Substitutions in an antibody Fv modelled against a Clostridium senegalense protein

The starting design was an antibody Fv that lay across the helices of its target, the CXXX repeat peptide modification system protein of Clostridium senegalense, and reached onto a neighbouring loop and strands. All structures and binding effects described here were computed, and none was measured.

Target sequence: MKVMGYIDTYEKNKILVIYEKMLALKELSYSVEDYVDNKEEKNSLIKSIKLDFSNEEINYEKNWNELIKKYNWKIDSSENLILNFNDNTVLIKE

Starting design: VH: EVQLQQSGAELVRPGASVKLSCTTSGFPIITWNIHWVKQRPEQGLEWIGRLIPVINSIKYDPKFQGKATITVDTSSNTAYLHLSSLTSEDTAVYYCDGFNLEDGDLYWGPGTSVTVSS VL: DIVMTQSPSSLTVTTGEKVTMTCKSSQSLQEYIGPVQDLTWYQQKPGQSPKLLIYWIKVRDSGVPDRFTGSGSGTDFTLSISGVQAEDLAVYYCQNSNIYSVTFGAGTKLELK

Predicted structure:
């Protein structure tokens, strides 16, 4: 892995919130699938969770694209970017 | 109704190019995440790439870099897949699929058959 | 790149039997601090477009019968069909996806005897 740079705490927290929300939505979907018996209620809840998740995926890419542009990182995609939440280091997987 | 409509079958010669279309109905294309998928006769599914109009983001599978180009015309609610330098390996059905960010559902187009023949 | 390996390549069964097919990723689908992965199963009947069956490993799409069950973790995932019916004749594909990329497995063909 290679260090791309560092970001500030505000930038780190924006990505962290998006990431944590996506994980929480997946966990919520498992609970809904396992424990909601009413089929129409289950489908409505699952659809709502899926919509929120998809919007957060878009936010995830959007926020990384803004950082790539701001810091002038010479990469084509944020796909391989990894964030260290402890020290705000941005790494790229090769 | 909410659906993805795809252009009709293409019979083309090797070396030519073709431009396939995928038109959204029911919602404007900007509310969709669109993917293109290839399926050769009697073969599996291959992901070509995807388009997210709301953030103007396009990604390709490395295997299709240089072969495929994805574009969008938001005024006509149509995404396009351009395939260049066609060979017999490009003979396939090409699907578009789309997740609609307004209703939370996934839709598949009916596919467009492309036949590359001399 | 992630490789999705499905097995078996084909199954021949009689109606009423339980069928199990597997999907293995070359890398763990667990995300540490990167893009979140989605493990999906599709059904494709002869002459038709693929149909979403299960996403996020085990969540059934609307209208999918209870006989379809997804499970797994890490690199190993399973689709099971309890009490196979004639209408289940299809090829079943697993898919790994995130916001950036999609990878399909080669498929498992289910045939009835």
């Amino acid at each position: 892995m290679k260090v791309m740079g560092y970001i500030d705490t505000y930038e780190k927290n924006k990505i962290l919130v998006i990431y944590e929300k996506m994980l929480a939505l997946k966990e919520l979907s498992y609970s809904v699938e396992d424990y909601v018996d009413n089929k129409e209620e289950k489908n409505s809840l699952i659809k709502s969770i899926k919509l929120d998740f998809s919007n957060e995926e878009i936010n995830y890419e959007k926020n990384w694209n803004e950082l790539i542009k701001k810091y002038n990182w010479k990469i084509d995609s944020s796909e391989n970017l990894i964030l260290n939440f402890n020290d705000n280091t941005v790494l790229i997987k090769e | 109704e909410v659906q993805l409509q795809q252009s009709g079958a293409e019979l083309v010669r090797p070396g030519a190019s073709v431009k396939l279309s995928c038109t959204t109905s029911g919602f404007p294309i900007i509310t969709w995440n669109i993917h293109w998928v290839k399926q050769r006769p009697e073969q599996g599914l291959e992901w070509i790439g995807r388009l997210i109009p709301v953030i103007n983001s396009i990604k390709y599978d490395p295997k299709f870099q240089g072969k495929a180009t994805i574009t969008v015309d938001t005024s006509s609610n149509t995404a396009y897949l351009h395939l260049s330098s066609l060979t017999s390996e490009d003979t396939a059905v090409y699907y578009c699929d789309g997740f609609n960010l307004e209703d939370g559902d996934l839709y598949w187009g009916p596919g467009t058959s492309v036949t590359v023949s001399s | 790149d992630i490789v999705m390996t499905q097995s078996p390549s084909s199954l021949t069964v009689t109606t009423g039997e339980k069928v199990t097919m597997t999907c293995k990723s070359s890398q763990s689908l667990q995300e540490y601090i990167g893009p979140v992965q989605d493990l999906t199963w599709y059904q494709q009947k002869p002459g038709q477009s693929p149909k979403l069956l299960i996403y996020w490993i085990k969540v059934r799409d609307s209208g999918v019968p209870d006989r379809f069950t997804g499970s797994g973790s890490g690199t190993d995932f399973t689709l099971s069909i309890s009490g196979v019916q004639a209408e289940d004749l299809a090829v079943y594909y697993c898919q790994n996806s995130n916001i950036y990329s999609v990878t399909f497995g080669a498929g498992t063909k289910l045939e009835l005897k």

Binder residues carry the prefix H: (heavy chain) or L: (light chain), and target residues have none. Numbering is sequential along each chain and follows no antibody scheme.

CDR-H2 covered I58, E61 and K62, while CDR-H3 followed the same helix from K47 to I58. CDR-L1 reached Y19, its helical neighbours and the stretch from I82 to F85. CDR-L2 lay between the helices bearing Y30 and I46, and CDR-L3 met E57, Y60, E61 and the loop at S78 and E79. Each trial was built on, and compared with, the best design so far, called the working design.

Trial 1 introduced L:Q37E in CDR-L1, where the glutamine hydrogen-bonded to K26 through its backbone. The variant was predicted to bind more tightly than the starting design, and it became the working design. Glutamate kept the same backbone bond and formed no salt bridge, so the contacts did not explain the gain.

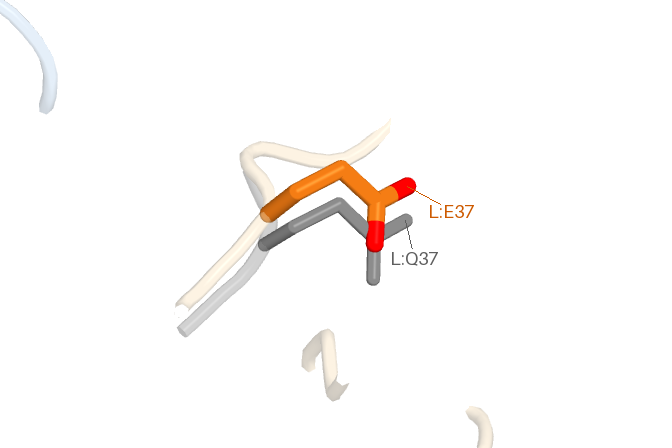
L:Q37E, with no target residue near enough to draw; in the close-ups the old side chain is gray, the new one orange and target residues blue. Here and below, any dashes link polar atoms that lie close in one sampled model; the description keeps to bonds found in a majority of the models.

Trial 2 made H:G104N in CDR-H3, at a glycine that only grazed K47, K50 and L51. The variant was predicted to bind the target less well and was dropped. Asparagine packed against K47 and L51 and hydrogen-bonded to the K47 backbone, but H:F99 lost L51 and H:L101 lost S54. A side chain of this size may have pushed the rest of the loop away from the helix.

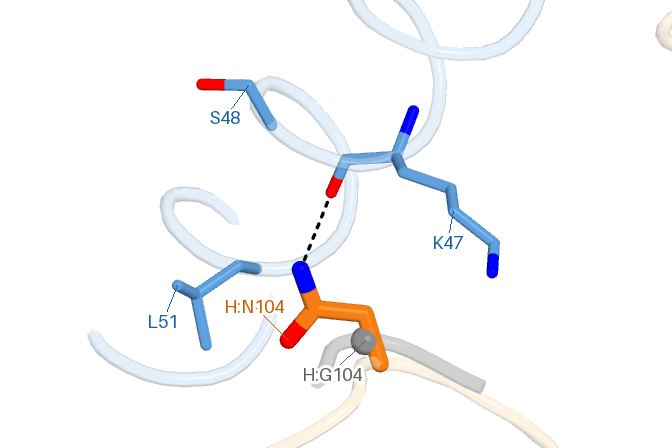
H:G104N beside K47, S48 and L51.

Trial 3 tested L:I99F in CDR-L3, where isoleucine rested on E57. For binding, the substitution was predicted to be neutral, and isoleucine was retained. The ring reached I58 and E61 as well, and H:K59 and H:Y60 gained hydrogen bonds to the target backbone at E79 and S77. However, L:Y100 lost its contacts with S78 and E79, so gains and losses may have cancelled.

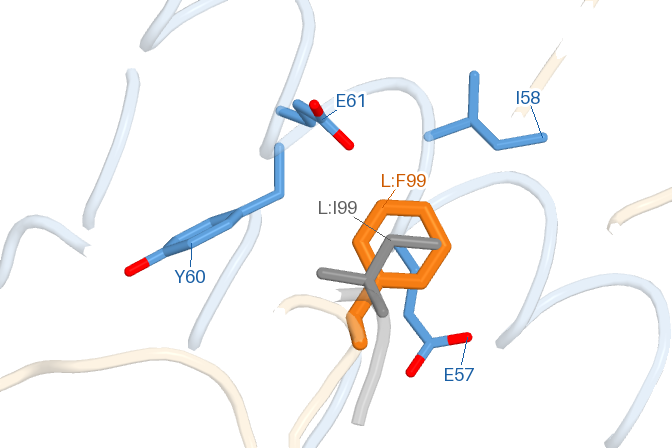
L:I99F with E57, I58, Y60 and E61.

Trial 4 placed H:I55Y in CDR-H2, replacing an isoleucine packed against I58, E61 and K62. The predicted effect was to weaken binding, and the substitution was discarded. Tyrosine kept K62 and hydrogen-bonded to N65, but left I58 and E61, while H:L101 lost S54. The compact aliphatic side chain probably fitted this helix face better than a long aromatic one.

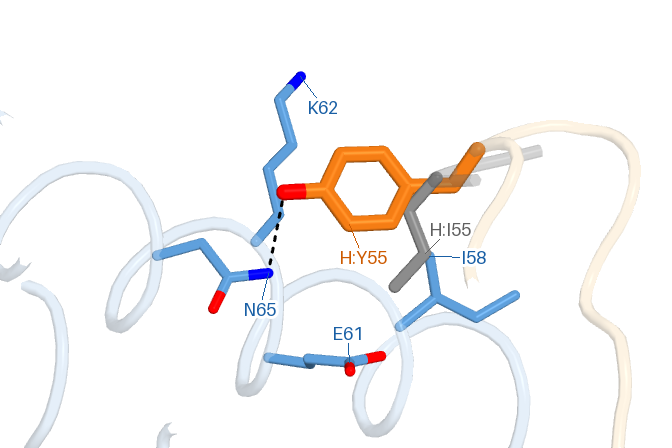
H:I55Y with I58, E61, K62 and N65.

Trial 5 examined H:F99N in CDR-H3, where the ring lay on K50, L51 and S54. Modelled binding was essentially unaffected, and the working design stood. Asparagine merely brushed S54. H:K59 and H:Y60 again engaged the target loop, while L:S62 lost N43 and L:Y100 lost S78. Either the ring contributed little or the new loop contacts made up for it.

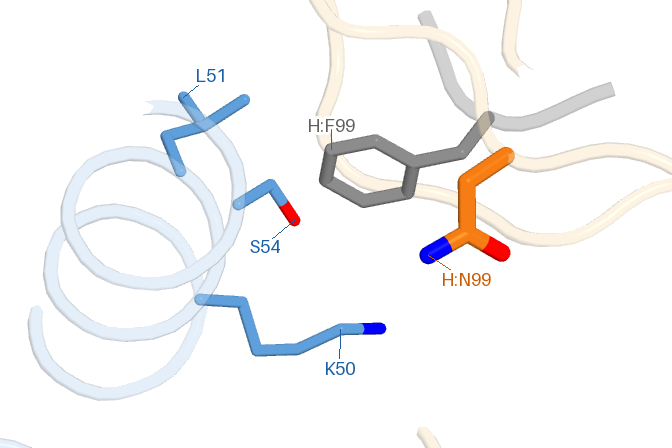
H:F99N near K50, L51 and S54.

Trial 6 made L:Y32F in CDR-L1, removing the hydroxyl from a tyrosine that now sat against M1, I82, N84 and L91. The variant and the working design were predicted to bind alike, so tyrosine stayed. Phenylalanine held on to M1 and I82 only, suggesting that the hydroxyl and the contacts with N84 and L91 added little.

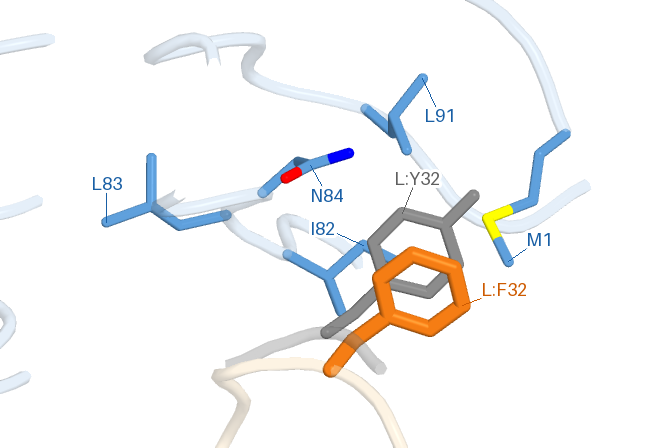
L:Y32F among M1, I82, L83, N84 and L91.

Trial 7 introduced L:K58N in CDR-L2, where lysine lay along Y30 and formed a salt bridge with D34. The variant was computed to bind worse and was not kept. Asparagine made only glancing contact with Y30 and E33. L:V36, L:V59 and L:S62 also lost K26, Y30 and N43, respectively, although L:Y55 gained packing on I46. A short neutral amide presumably could replace neither the charge of lysine nor the methylene chain that covered the aromatic ring.

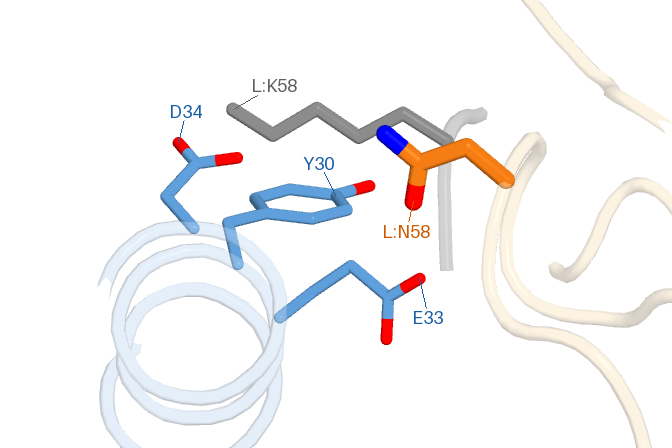
L:K58N facing Y30, E33 and D34.

Trial 8 combined H:I55Y/H:G104I/L:Y100R. H:I55 packed on I58, E61 and K62, and H:G104 skimmed K47, K50 and L51. L:Y100 lay against Y60, E61, S78 and E79 and hydrogen-bonded to S78. The combination was predicted to be strongly detrimental and was rejected. H:Y55 touched only I58 and L:R100 only N80, while H:I104 packed on K47, K50 and L51. Some contacts formed elsewhere, but H:I52 and H:V54 both came off I58, and H:F99 off L51. H:I55Y had been unfavourable alone and probably contributed; the shares of the other two could not be separated.

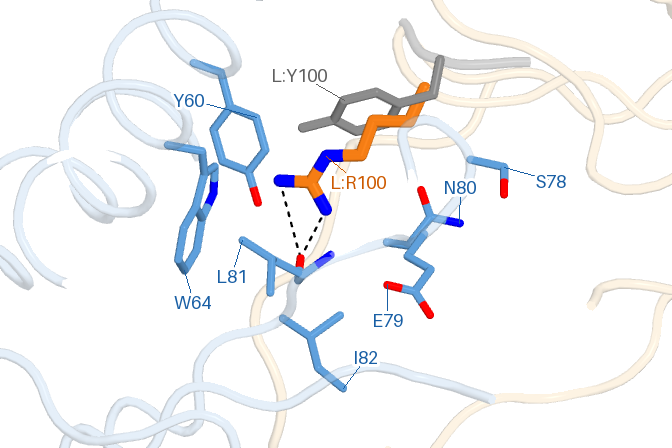
L:Y100R with Y60, W64 and the segment from S78 to I82.

Trial 9 tested L:D38Q in CDR-L1, at an aspartate in marginal contact with K50. In the prediction this left binding as it was, and it was not adopted. Glutamine packed on F53 and hydrogen-bonded to E57, and L:Y55 gained I46. Why these additions brought no benefit was not evident from the contacts.

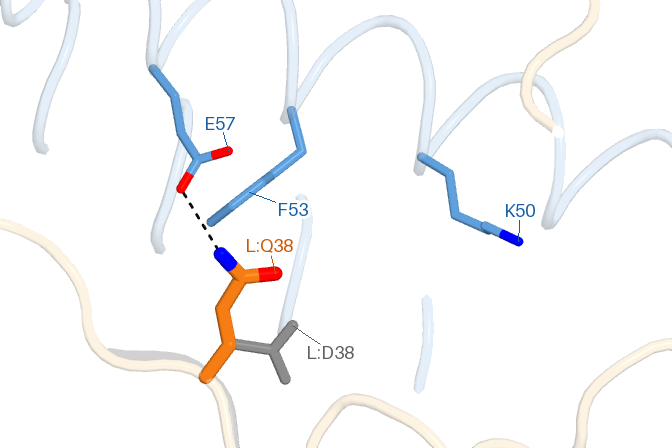
L:D38Q with K50, F53 and E57.

Trial 10 examined H:L101I/L:E37T/L:W56P. The leucine packed on S54 and I58, and the glutamate bonded to K26 through its backbone. The tryptophan, in CDR-L2, contacted K26, S29, Y30, I49, K50 and F53, with a backbone hydrogen bond to Y30. Predicted binding was about unchanged, and the working design was retained. Isoleucine scarcely reached L51 and S54, threonine kept the backbone bond, and proline touched only Y30. Meanwhile L:D38 gained a salt bridge with K26 and packing on F53, though it also came close to the like-charged E57. Its new contacts may have partly offset the removal of the large ring.

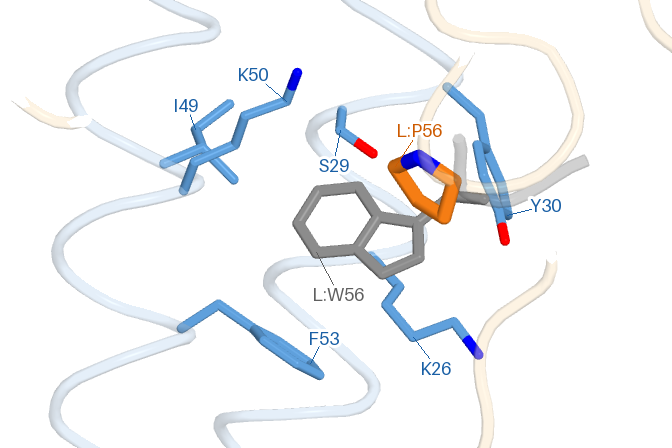
L:W56P with K26, S29, Y30, I49, K50 and F53.

Trial 11 made L:Y100F, at the CDR-L3 tyrosine that packed on Y60, E61, S78 and E79 and hydrogen-bonded to S78. Against the working design, the variant was predicted to bind more tightly, and it was carried forward. Phenylalanine kept Y60 and E61 and exchanged S78 and E79 for N80. H:K59 and H:Y60 bonded to the backbone of E79 and S77, while L:S62 lost N43. Removing the hydroxyl may have let the target loop settle against the heavy chain. The same heavy-chain bonds had appeared without benefit in trials 3 and 5, however, so they were unlikely to be the whole explanation.

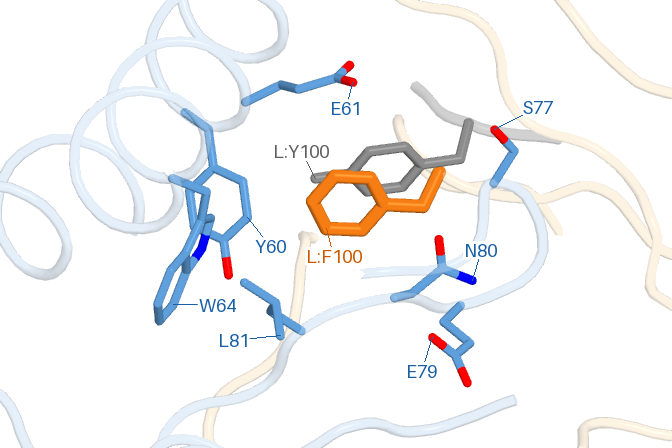
L:Y100F with Y60, E61, W64, S77, E79, N80 and L81.

Trial 12 combined H:R50S/L:N98S/L:F100Y. The CDR-H2 arginine formed a salt bridge with E61, the asparagine lightly touched E57, and the phenylalanine packed on Y60, E61 and N80. The variant was predicted to bind far worse and was discarded. H:S50 had no stable contact, and L:S98 remained marginal. L:Y100 returned to S78 and E79 and hydrogen-bonded to E61. H:I52 and H:I55 lost I58, and H:S57 lost its bond to E61. Undoing the previous gain probably accounted for part of the decline. Loss of the salt bridge plausibly loosened CDR-H2 as well, although H:R50S was never tested alone.

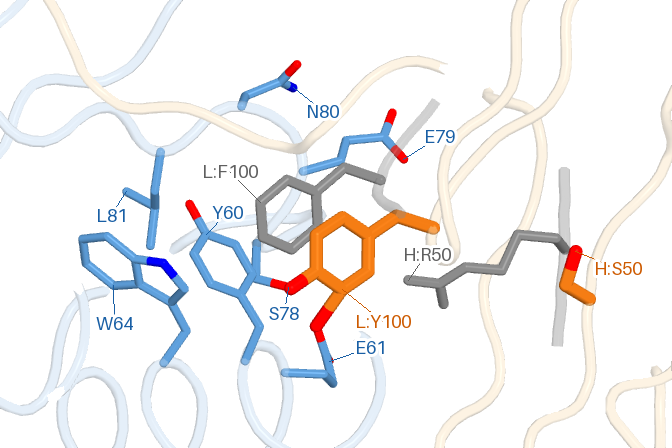
L:F100Y and H:R50S with Y60, E61, W64 and the segment from S78 to L81.

Trial 13 tested H:F99H/L:P35Y/L:W56Y. The phenylalanine lay on K50, L51 and S54, and the CDR-L1 proline on Y60. The tryptophan packed on K26, S29, I49, K50 and F53, with its backbone bonded to Y30. The set was predicted to be detrimental to binding and was not kept. Histidine retained K50 and hydrogen-bonded to S54, L:Y35 touched I82, and L:Y56 covered only S29, Y30 and F53. Both position 35 and L:F100 lost contact with Y60. Uncovering that ring may have mattered, but no single substitution could be held responsible.

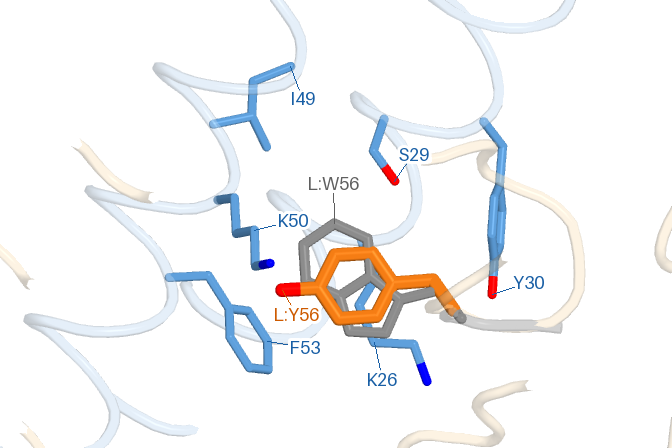
L:W56Y with K26, S29, Y30, I49, K50 and F53.

Trial 14 introduced H:G104A/L:I33Y/L:F100D. The glycine grazed K47 and L51, and the phenylalanine packed on Y60, E61 and N80. The CDR-L1 isoleucine packed on Y19 and F85 and shared a backbone hydrogen bond with L83. Together the substitutions were predicted to strengthen binding, and all three entered the working design. Alanine packed on K47 and L51 and bonded to K50 through its backbone, while tyrosine preserved the contacts of isoleucine. Aspartate touched N80 but sat near E61, a potentially repulsive pairing. H:K59 gained a hydrogen bond to N80 and L:I99 reached E61, whereas H:I55 lost K62, H:S57 lost E61 and H:F99 lost L51. A methyl group may have suited a space at H:104 too small for asparagine or isoleucine, but the gain could be credited only to the set.

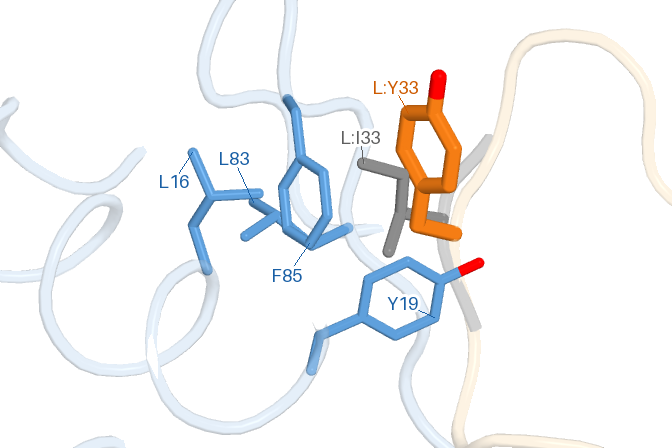
L:I33Y with L16, Y19, L83 and F85.

Trial 15 examined L:Y32V/L:Y33N/L:P35A, all in CDR-L1. L:Y32 contacted M1, I82, N84 and L91, L:Y33 packed on Y19 and F85 and bonded to the L83 backbone, and L:P35 rested on Y60. Computed binding was largely unaffected, and the working design stood. Valine made no lasting contact, asparagine touched only I82, and alanine just reached Y19 and Y60. That so much packing could go suggested that this part of the loop carried little of the predicted binding.

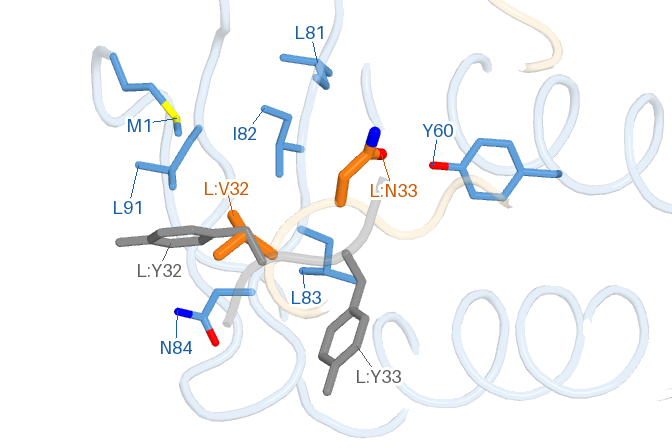
L:Y33N and L:Y32V with M1, Y60, L81 to N84 and L91.

Trial 16 made L:Y55F, at a framework tyrosine that packed on K50. The variant and the working design were predicted to bind about equally, and tyrosine was kept. Phenylalanine contacted I46 as well as K50, and L:W56 gained packing on Y30. The hydroxyl appeared to be dispensable.

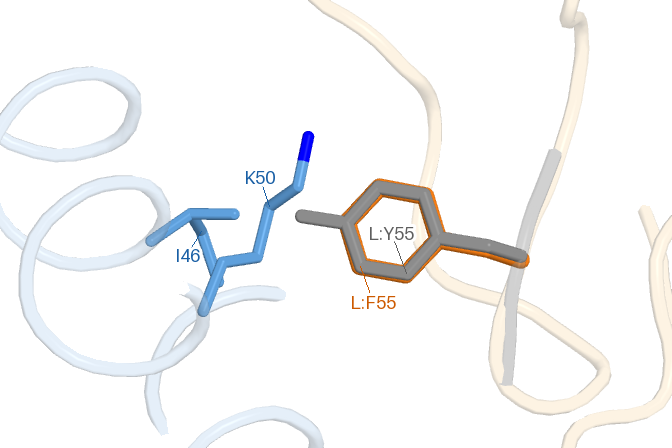
L:Y55F with I46 and K50.

The best design overall was that of trial 14, which differed from the start by H:G104A/L:I33Y/L:Q37E/L:Y100D. It was predicted to bind far better than the starting design, and its interface was modelled with confidence.

Final design: VH: EVQLQQSGAELVRPGASVKLSCTTSGFPIITWNIHWVKQRPEQGLEWIGRLIPVINSIKYDPKFQGKATITVDTSSNTAYLHLSSLTSEDTAVYYCDGFNLEDADLYWGPGTSVTVSS VL: DIVMTQSPSSLTVTTGEKVTMTCKSSQSLQEYYGPVEDLTWYQQKPGQSPKLLIYWIKVRDSGVPDRFTGSGSGTDFTLSISGVQAEDLAVYYCQNSNIDSVTFGAGTKLELK

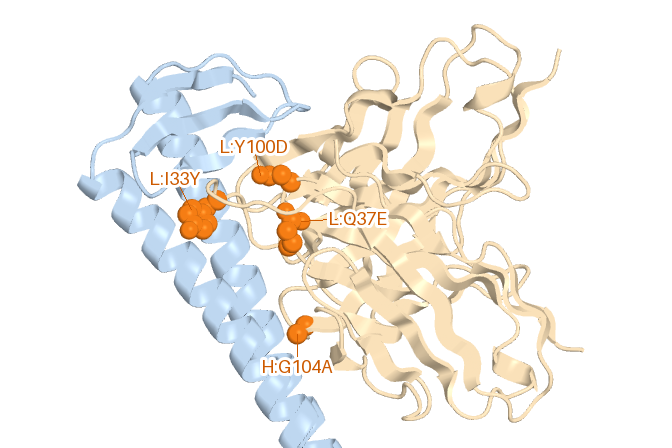
The whole final complex, with the target pale blue, the binder pale orange and the side chains that differ from the start shown as orange spheres.

Overall, the predictions favoured positive side chains opposite the target's acidic residues. The clearest case was L:K58, which paired with D34 while covering Y30. H:R50 at E61 was supported only by a combined trial, and the salt bridges of L:R60 with E33 and H:D105 with K47 persisted but were not probed. Around I58, the favoured designs presented compact aliphatic side chains at H:52, H:54 and H:55, and both large losses involved CDR-H2 giving up packing there. They also kept the untested L:V36 against Y19, M22, L23, K26 and F53.

The predictions further favoured glycine or alanine at H:104, facing K47 and L51, and glutamate over glutamine at L:37. At L:100, phenylalanine was preferred to tyrosine, and aspartate served within the best combination, with H:K59 and H:Y60 holding the target segment from S77 to N80. The rings at H:99, L:32, L:33 and L:56 could be removed without predicted loss, the last three in combined trials. The changes to avoid were tyrosine at H:55, side chains larger than alanine at H:104, and short neutral replacements for L:K58 and probably H:R50. An added hydrogen bond or wider packing did not by itself improve predicted binding, particularly when neighbouring residues lost their own contacts.